Interviewer: The target is a FabA-like domain-containing protein from Rhodovibrio.

Target sequence: MSEPALTTQLRVDPDDPCLTGHFPDRPVVPAAAILDRLAAWLETATAVEVTGVDRARIKLALLPQVTWQVHAGPHDQGRIKVTCTQDDRTALNATFTVAARDQR

Starting minibinder sequence: MISKERLKEILEYFLENIEEMAKEFIEGNGDLAIVEKLAEVFGLSEEEKEELIDILSPGPDSHIPRKDLFNPEAWKKVFEEKIKELLKELS

Predicted starting complex, target first:
């Protein structure tokens, strides 16, 4: 049974604690925070547990008040590919590893 | 295009500073944070920065467990293995 395509938006408020760090003049969302939020979204939107990340390429900075469009592809053999775009430009590609929620 | 000699110098610097590089990845904007720091040190052009992002990103075989996304030691291990492999291929 195929998984439906899923979309959402990712945006971080300027006051978000994840923006602390080395860039006080140009705060950016940390890569770990981006990946963790995408994983949490996948778990909320689907019946999977995200166990990790096999690959991540981040090509654009996620700045406060910028919105990324998020698209998750189908669940394919324990993996879900996620693409983020900013104004039709690719901002991120990542492959998440997933498992069905606990069904012992 | 980054020459082999220049890339070797960059990668050796990366290893010598591996703890800081892993911290920059997690606390900054991932690959971009690392590349911006390296660009300051080596005077990289915009094209060289883009090439370096592709070179330094975790490859298809790299895996980070979900619980380790904010763990600098996990990222240090991934980058250490990647950088050492790249240096081996350049020698």
């Amino acid at each position: 049974m195929s998984e439906p395509a899923l979309t959402t938006q990712l945006r971080v408020d300027p006051d978000d604690p994840c923006l602390t760090g080395h860039f006080p003049d140009r705060p950016v969302v940390p890569a770990a925070a981006i990946l963790d939020r995408l994983a949490a979204w996948l778990e909320t939107a689907t019946a999977v547990e995200v166990t990790g990340v096999d690959r991540a390429r981040i090509k654009l900075a996620l700045l406060p008040q910028v919105t990324w469009q998020v698209h998750a592809g189908p669940h394919d053999q324990g993996r879900i590919k996620v693409t983020c775009t900013q104004d039709d430009r690719t901002a991120l590609n990542a492959t998440f590893t997933v498992a069905a929620r606990d069904q012992r | 295009m980054i020459s082999k000699e220049r890339l070797k110098e960059i990668l050796e610097y990366f290893l010598e500073n591996i703890e800081e590089m892993a911290k920059e990845f997690i606390e900054g904007n991932g690959d971009l944070a690392i590349v911006e720091k390296l660009a300051e040190v080596f005077g990289l052009s915009e094209e060289e920065k883009e090439e370096l992002i592709d070179i330094l990103s975790p490859g298809p075989d790299s895996h980070i467990p979900r619980k380790d996304l904010f763990n600098p030691e996990a990222w240090k291990k991934v980058f250490e293995e990647k950088i050492k492999e790249l240096l081996k291929e350049l020698s």

Designer: Every structure and outcome here comes from a model's predictions, and none has been measured in an assay.

Interviewer: The first trial is Leu32Ile, in the binder's second helix. What happens?

Designer: Predicted binding is unchanged. Leucine rests against the target's Leu60 and Ala61, while isoleucine shifts to Lys59 and Leu60. Either hydrophobic shape seems to suit this loop.

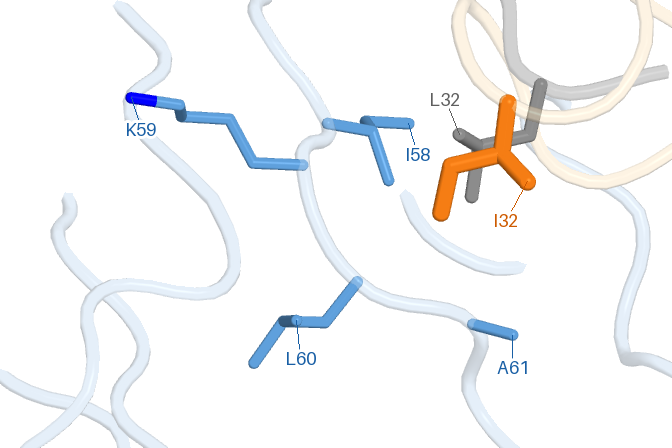
Leu32Ile near target residues Ile58 to Ala61, with the old side chain gray, the new one orange and the target blue. These views use one predicted model apiece and draw its polar contacts as dashes; a bond that most other predictions lack is treated as absent in the text.

Interviewer: What about Glu27Asp, in the first helix?

Designer: Predicted affinity holds steady. Glutamate only grazes the target's His22 and Pro30. The shorter aspartate keeps the charge and settles against His22, with no evident benefit.

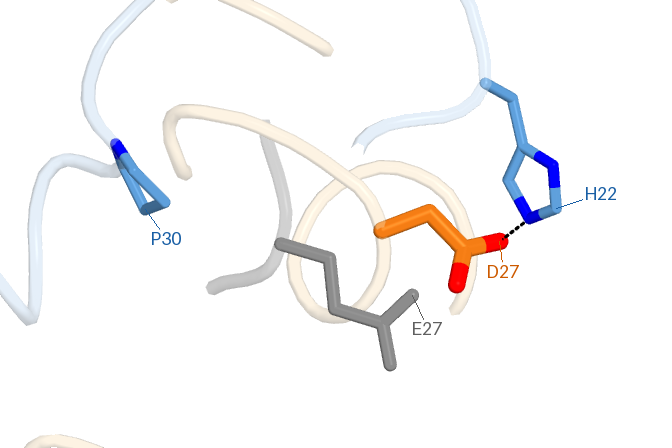
Glu27Asp beside the target's His22 and Pro30.

Interviewer: And Ser62Ala, in the long loop after the third helix?

Designer: The predicted effect is neutral. Serine brushes the target's Val53, Asp54 and Arg55, and alanine brushes the first two, so the hydroxyl probably contributes little.

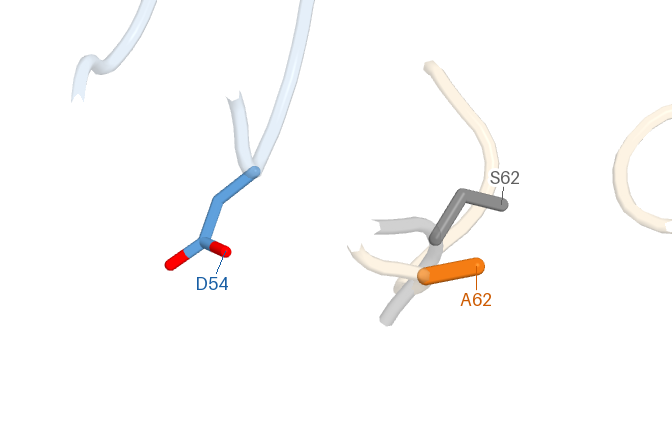
Ser62Ala with the target's Asp54.

Interviewer: How does Gly28His fare, in the loop after the first helix?

Designer: Predicted binding stays about the same. Both residues hydrogen-bond to the target's Ala31, backbone to backbone, which needs no particular side chain. Elsewhere, binder Ile53 gains contact with target Arg57, while binder Leu32 leaves target Ala61.

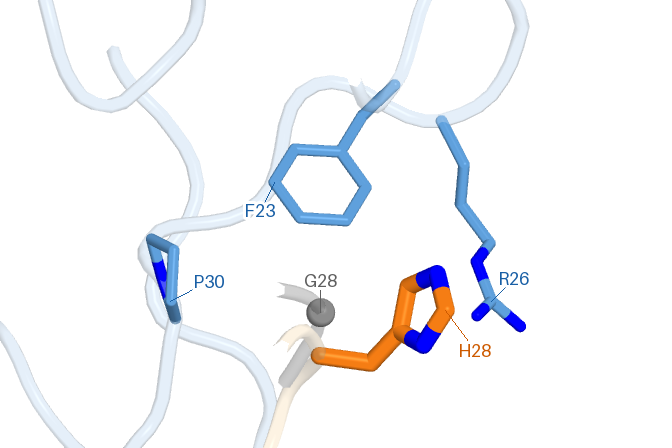
Gly28His near the target's Phe23, Arg26 and Pro30.

Interviewer: What does Ile53Asn do in the third helix?

Designer: It leaves predicted affinity unchanged. Isoleucine hardly reaches the target's Ile58, and asparagine only skims Ile58 and Lys59, which may be why a polar residue is tolerated. Binder Leu32 trades target Ala61 for those same two residues.

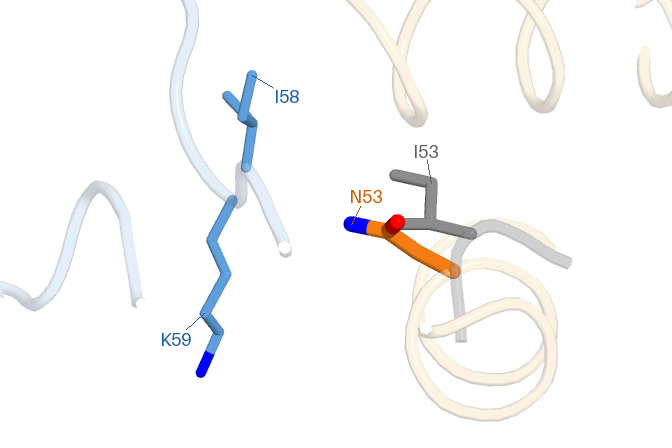
Ile53Asn beside the target's Ile58 and Lys59.

Interviewer: Back at binder position 28, what about Gly28Val?

Designer: By the model, the design is about as likely to bind. The backbone bond to target Ala31 gives way to packing against target His22. Binder Asp54 gains a salt bridge to target Lys59, and binder Ser62 a backbone bond to target Asp54, so the changes may offset each other.

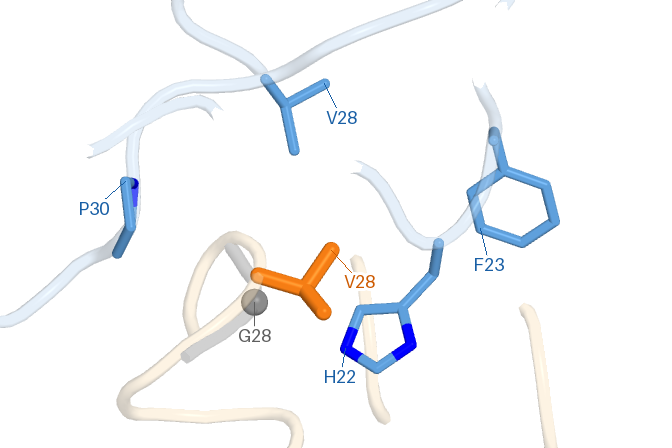
Gly28Val among the target's His22, Phe23, Val28 and Pro30.

Interviewer: And His63Ser, in the long loop?

Designer: Predicted binding is unchanged. Histidine lies against the target's Gly52 and Thr97 and hydrogen-bonds to its Asp54, while serine simply rests against that aspartate. The ring's contacts appear dispensable.

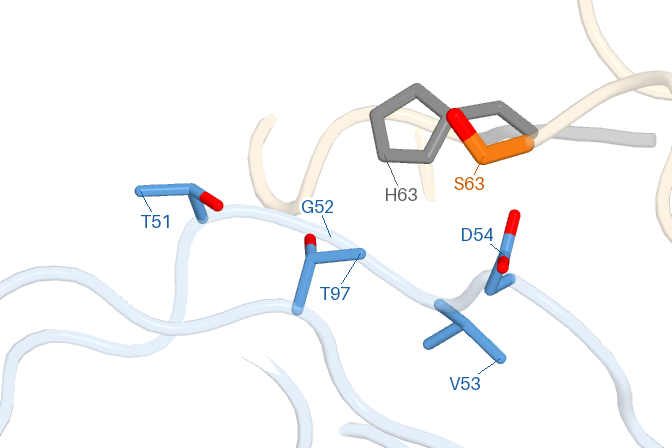
His63Ser with target residues Thr51 to Asp54 and Thr97.

Interviewer: What comes of Ala33Val, in the second helix?

Designer: The predicted effect is neutral. Alanine makes only glancing contact with the target's Phe23, and valine has no consistent partner, so the added bulk seems to go unused.

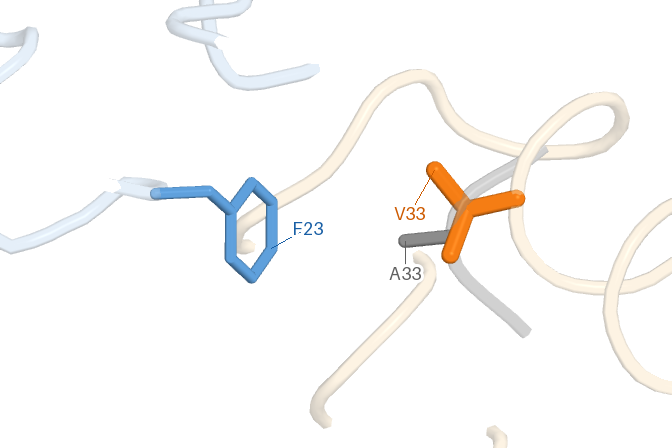
Ala33Val near the target's Phe23.

Interviewer: How about Leu69Lys, further along the long loop?

Designer: Predicted affinity decreases sharply. Leucine packs against Leu35 and Asp36 on a target helix. With lysine, the model cannot place the binder confidently, so new contacts are uncertain. The site probably needs a nonpolar side chain, despite the aspartate nearby.

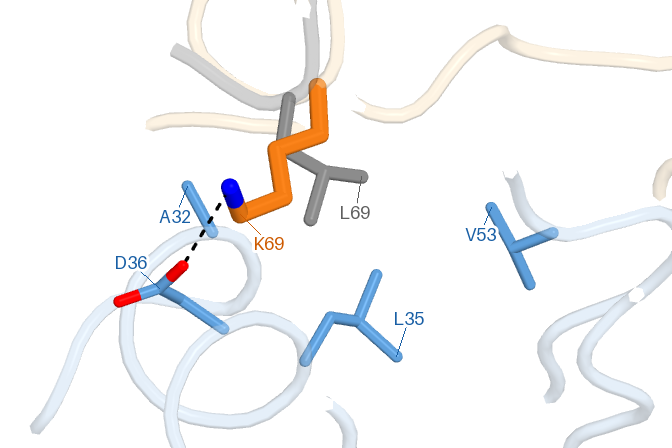
Leu69Lys with the target's Ala32, Leu35, Asp36 and Val53.

Interviewer: What does Leu32Met do in the second helix?

Designer: Predicted binding stays level. Packing against target Leu60 and Ala61 is replaced by a backbone bond to target Ile58, and binder Ile26 gains one to target Ala31. All three hydrophobic residues perform alike here, and the starting sequence remains the best design so far.

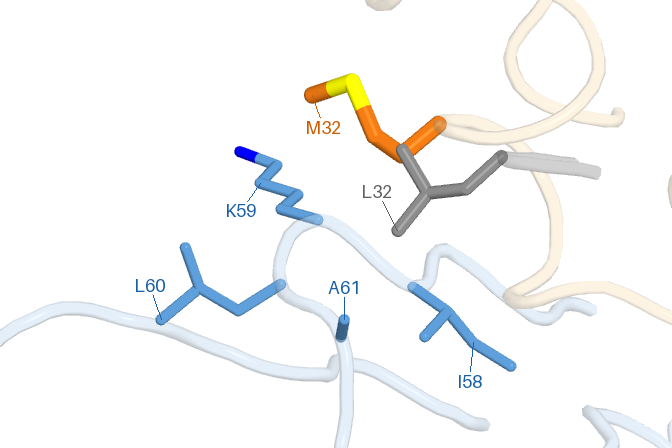
Leu32Met beside target residues Ile58 to Ala61.

Interviewer: And Pro58Ile, early in the long loop?

Designer: Predicted binding is greatly improved, and this becomes the best design so far. Proline only brushes the target's Arg55 and Ala56. Isoleucine packs against both and forms a backbone hydrogen bond with Ala56. Unlike proline, it has a backbone NH to donate, which may help it pair with this strand.

Binder Ile26 also gains backbone bonds to target Ala31 and Ala32, and binder Leu32 to target Ile58. Two of those appear with Leu32Met to no advantage, so the local fit is the likelier explanation.

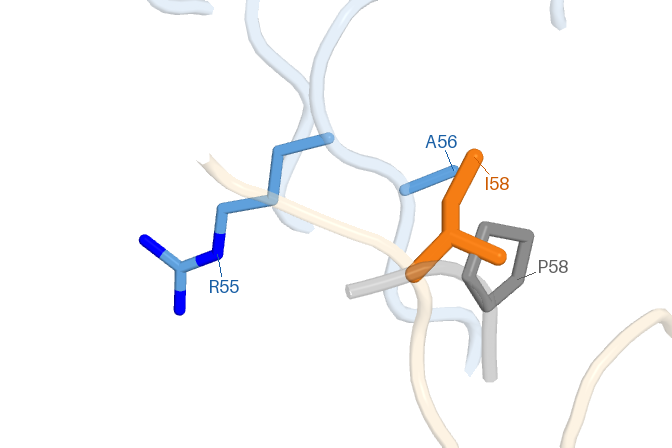
Pro58Ile with the target's Arg55 and Ala56.

Interviewer: With that mutation carried forward, what does the neighbouring Gly59Ala do?

Designer: The predicted effect is strongly negative. Glycine skims the target's Asp54 and Arg55, and alanine just Asp54. But binder Ile58 loses its backbone bond to target Ala56, binder Asp31 its side-chain bond to target Ile58, and binder Ile53 its contact with target Arg57. Glycine may permit a loop shape that alanine resists.

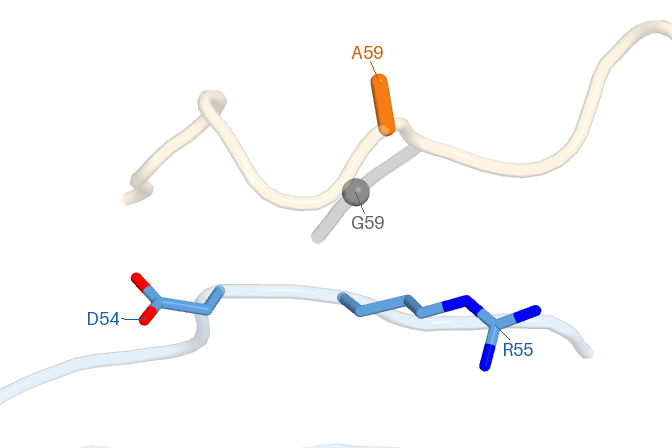
Gly59Ala near the target's Asp54 and Arg55.

Interviewer: What about Leu69Asn, in the same loop?

Designer: The design is much less likely to bind, by the model. Asparagine gives up the target's Leu35 and Asp36 to touch its Ala32 and hydrogen-bond to that backbone. Contacts shift widely: binder Ile64 gains packing on target Val53, for example, while binder Ile58 leaves target Arg55. As with lysine, a polar group seems a poor substitute for hydrophobic packing.

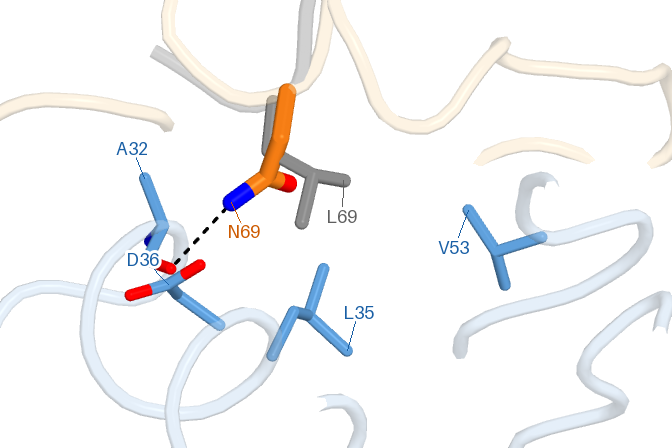
Leu69Asn with the target's Ala32, Leu35, Asp36 and Val53.

Interviewer: How does Ile58Ser compare with the best design so far?

Designer: Predicted affinity decreases steeply. Serine has no lasting contact with the target, losing both the packing on Arg55 and Ala56 and the backbone bond. Binder Asp61 gains a salt bridge to target Arg55, and binder Asp31 a backbone bond to target Ile58, without making up the loss. Serine also has a backbone NH, so isoleucine's nonpolar bulk probably matters too.

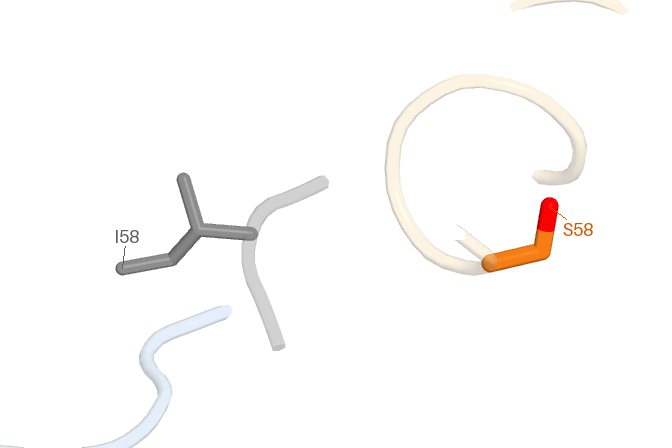
Ile58Ser, with the old binder laid onto the new pose and no target residue close enough to draw.

Interviewer: And Ser57Tyr, one position earlier?

Designer: Predicted binding is greatly reduced. Serine sits against the target's Arg57. Tyrosine keeps that contact and adds packing and a hydrogen bond with target Arg55. However, binder Asp31 and Leu32 lose hydrogen bonds to target Ile58, and binder Phe25 leaves target Ala31. The large ring may gain its contacts by displacing other parts of the binder.

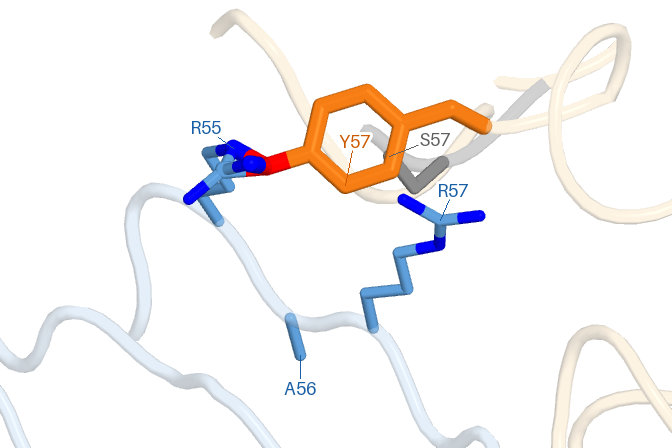
Ser57Tyr with the target's Arg55, Ala56 and Arg57.

Interviewer: What happens with Gly28Asn, in the loop after the first helix?

Designer: Predicted affinity increases, making this the best design so far. Asparagine keeps glycine's backbone bond to target Ala31, and binder Asp31 gains one to target Ile58. That bond also appears with Ile58Ser, so the contacts don't fully explain the gain. The neutral histidine and valine trials precede Pro58Ile, so they are not a direct comparison.

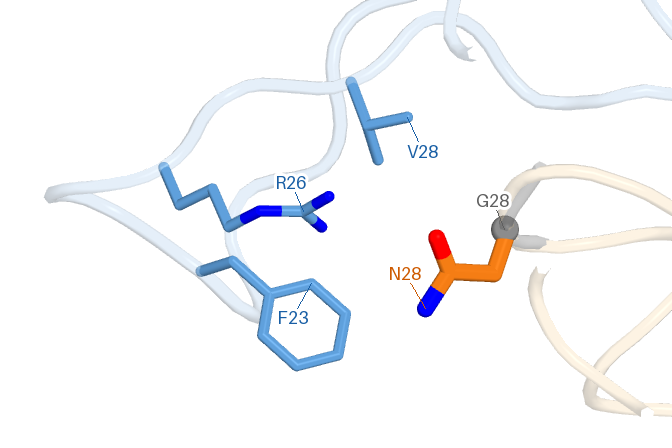
Gly28Asn near the target's Phe23, Arg26 and Val28.

Interviewer: Keeping that asparagine, what does Asn29Pro do next door?

Designer: The predicted effect is negative. Both residues pack against the target's Ala61, but binder Ile58 loses its packing and backbone bond with target Ala56. Proline's rigidity may alter how the whole binder sits.

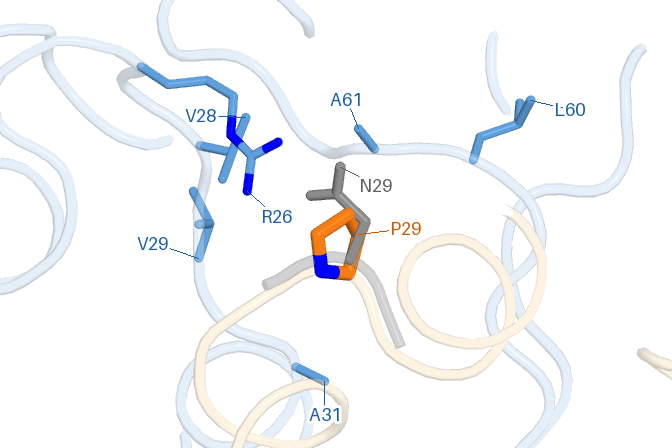
Asn29Pro among the target's Arg26, Val28, Val29, Ala31, Leu60 and Ala61.

Interviewer: And Asp31Gln, in the second helix?

Designer: Predicted binding is reduced. Aspartate bonds to the backbone of target Ile58 through both its side chain and its own backbone. Glutamine's side chain reaches the backbones of target Ala56 and Ile58 and packs on Arg57, but the backbone-to-backbone bond goes, and binder Ile58 leaves target Arg55. The shorter residue may hold the chains in better alignment.

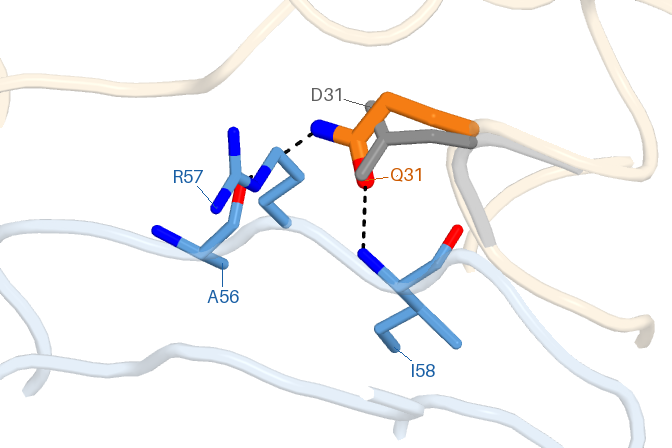
Asp31Gln with the target's Ala56, Arg57 and Ile58.

Interviewer: Which design is best overall?

Designer: The one carrying Pro58Ile and Gly28Asn. Its predicted binding is greatly improved over the start, and the model is confident in its interface.

Final sequence: MISKERLKEILEYFLENIEEMAKEFIENNGDLAIVEKLAEVFGLSEEEKEELIDILSIGPDSHIPRKDLFNPEAWKKVFEEKIKELLKELS

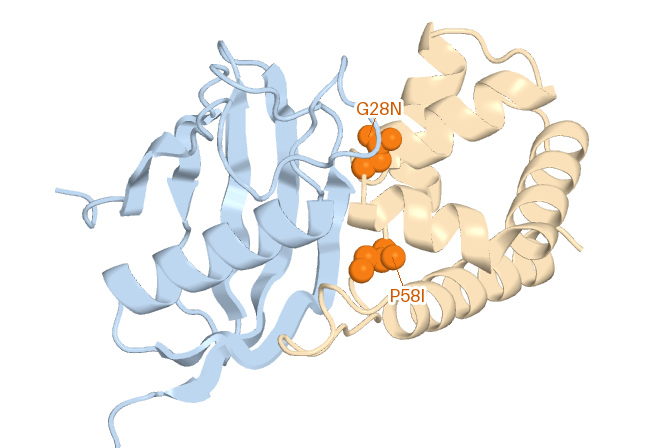
The final complex, with the target pale blue, the binder pale orange and the side chains that differ from the start as orange spheres.

Interviewer: What does this target want from a binder?

Designer: The predictions favor hydrophobic side chains at two binder positions: isoleucine at 58, against the target's Arg55 and Ala56, and leucine at 69, against its Leu35 and Asp36. They also favor backbone hydrogen bonds, from binder Ile26 and Asn28 to target Ala31, from binder Asp31 and Leu32 to target Ile58, and from binder Ile58 to target Ala56.

Binder Arg66 forms salt bridges with target Asp36 and Glu43, and binder Asp54 with target Arg57, while the binder's aromatic Phe70 and Trp75 cover the target helix around Ala32 to Asp36. No trial changes these four, so their importance is untested.

In the binder, the predictions favor keeping a small residue at 57, glycine at 59, asparagine at 28 and a short aspartate at 31, and avoiding polar residues at 58 and 69 and proline at 29 and 58. Positions 27, 32, 33, 53, 62 and 63 tolerate the mutations tried on the starting design. A new contact seems worth little if it disturbs the hold on the target's stretch from Arg55 to Ile58.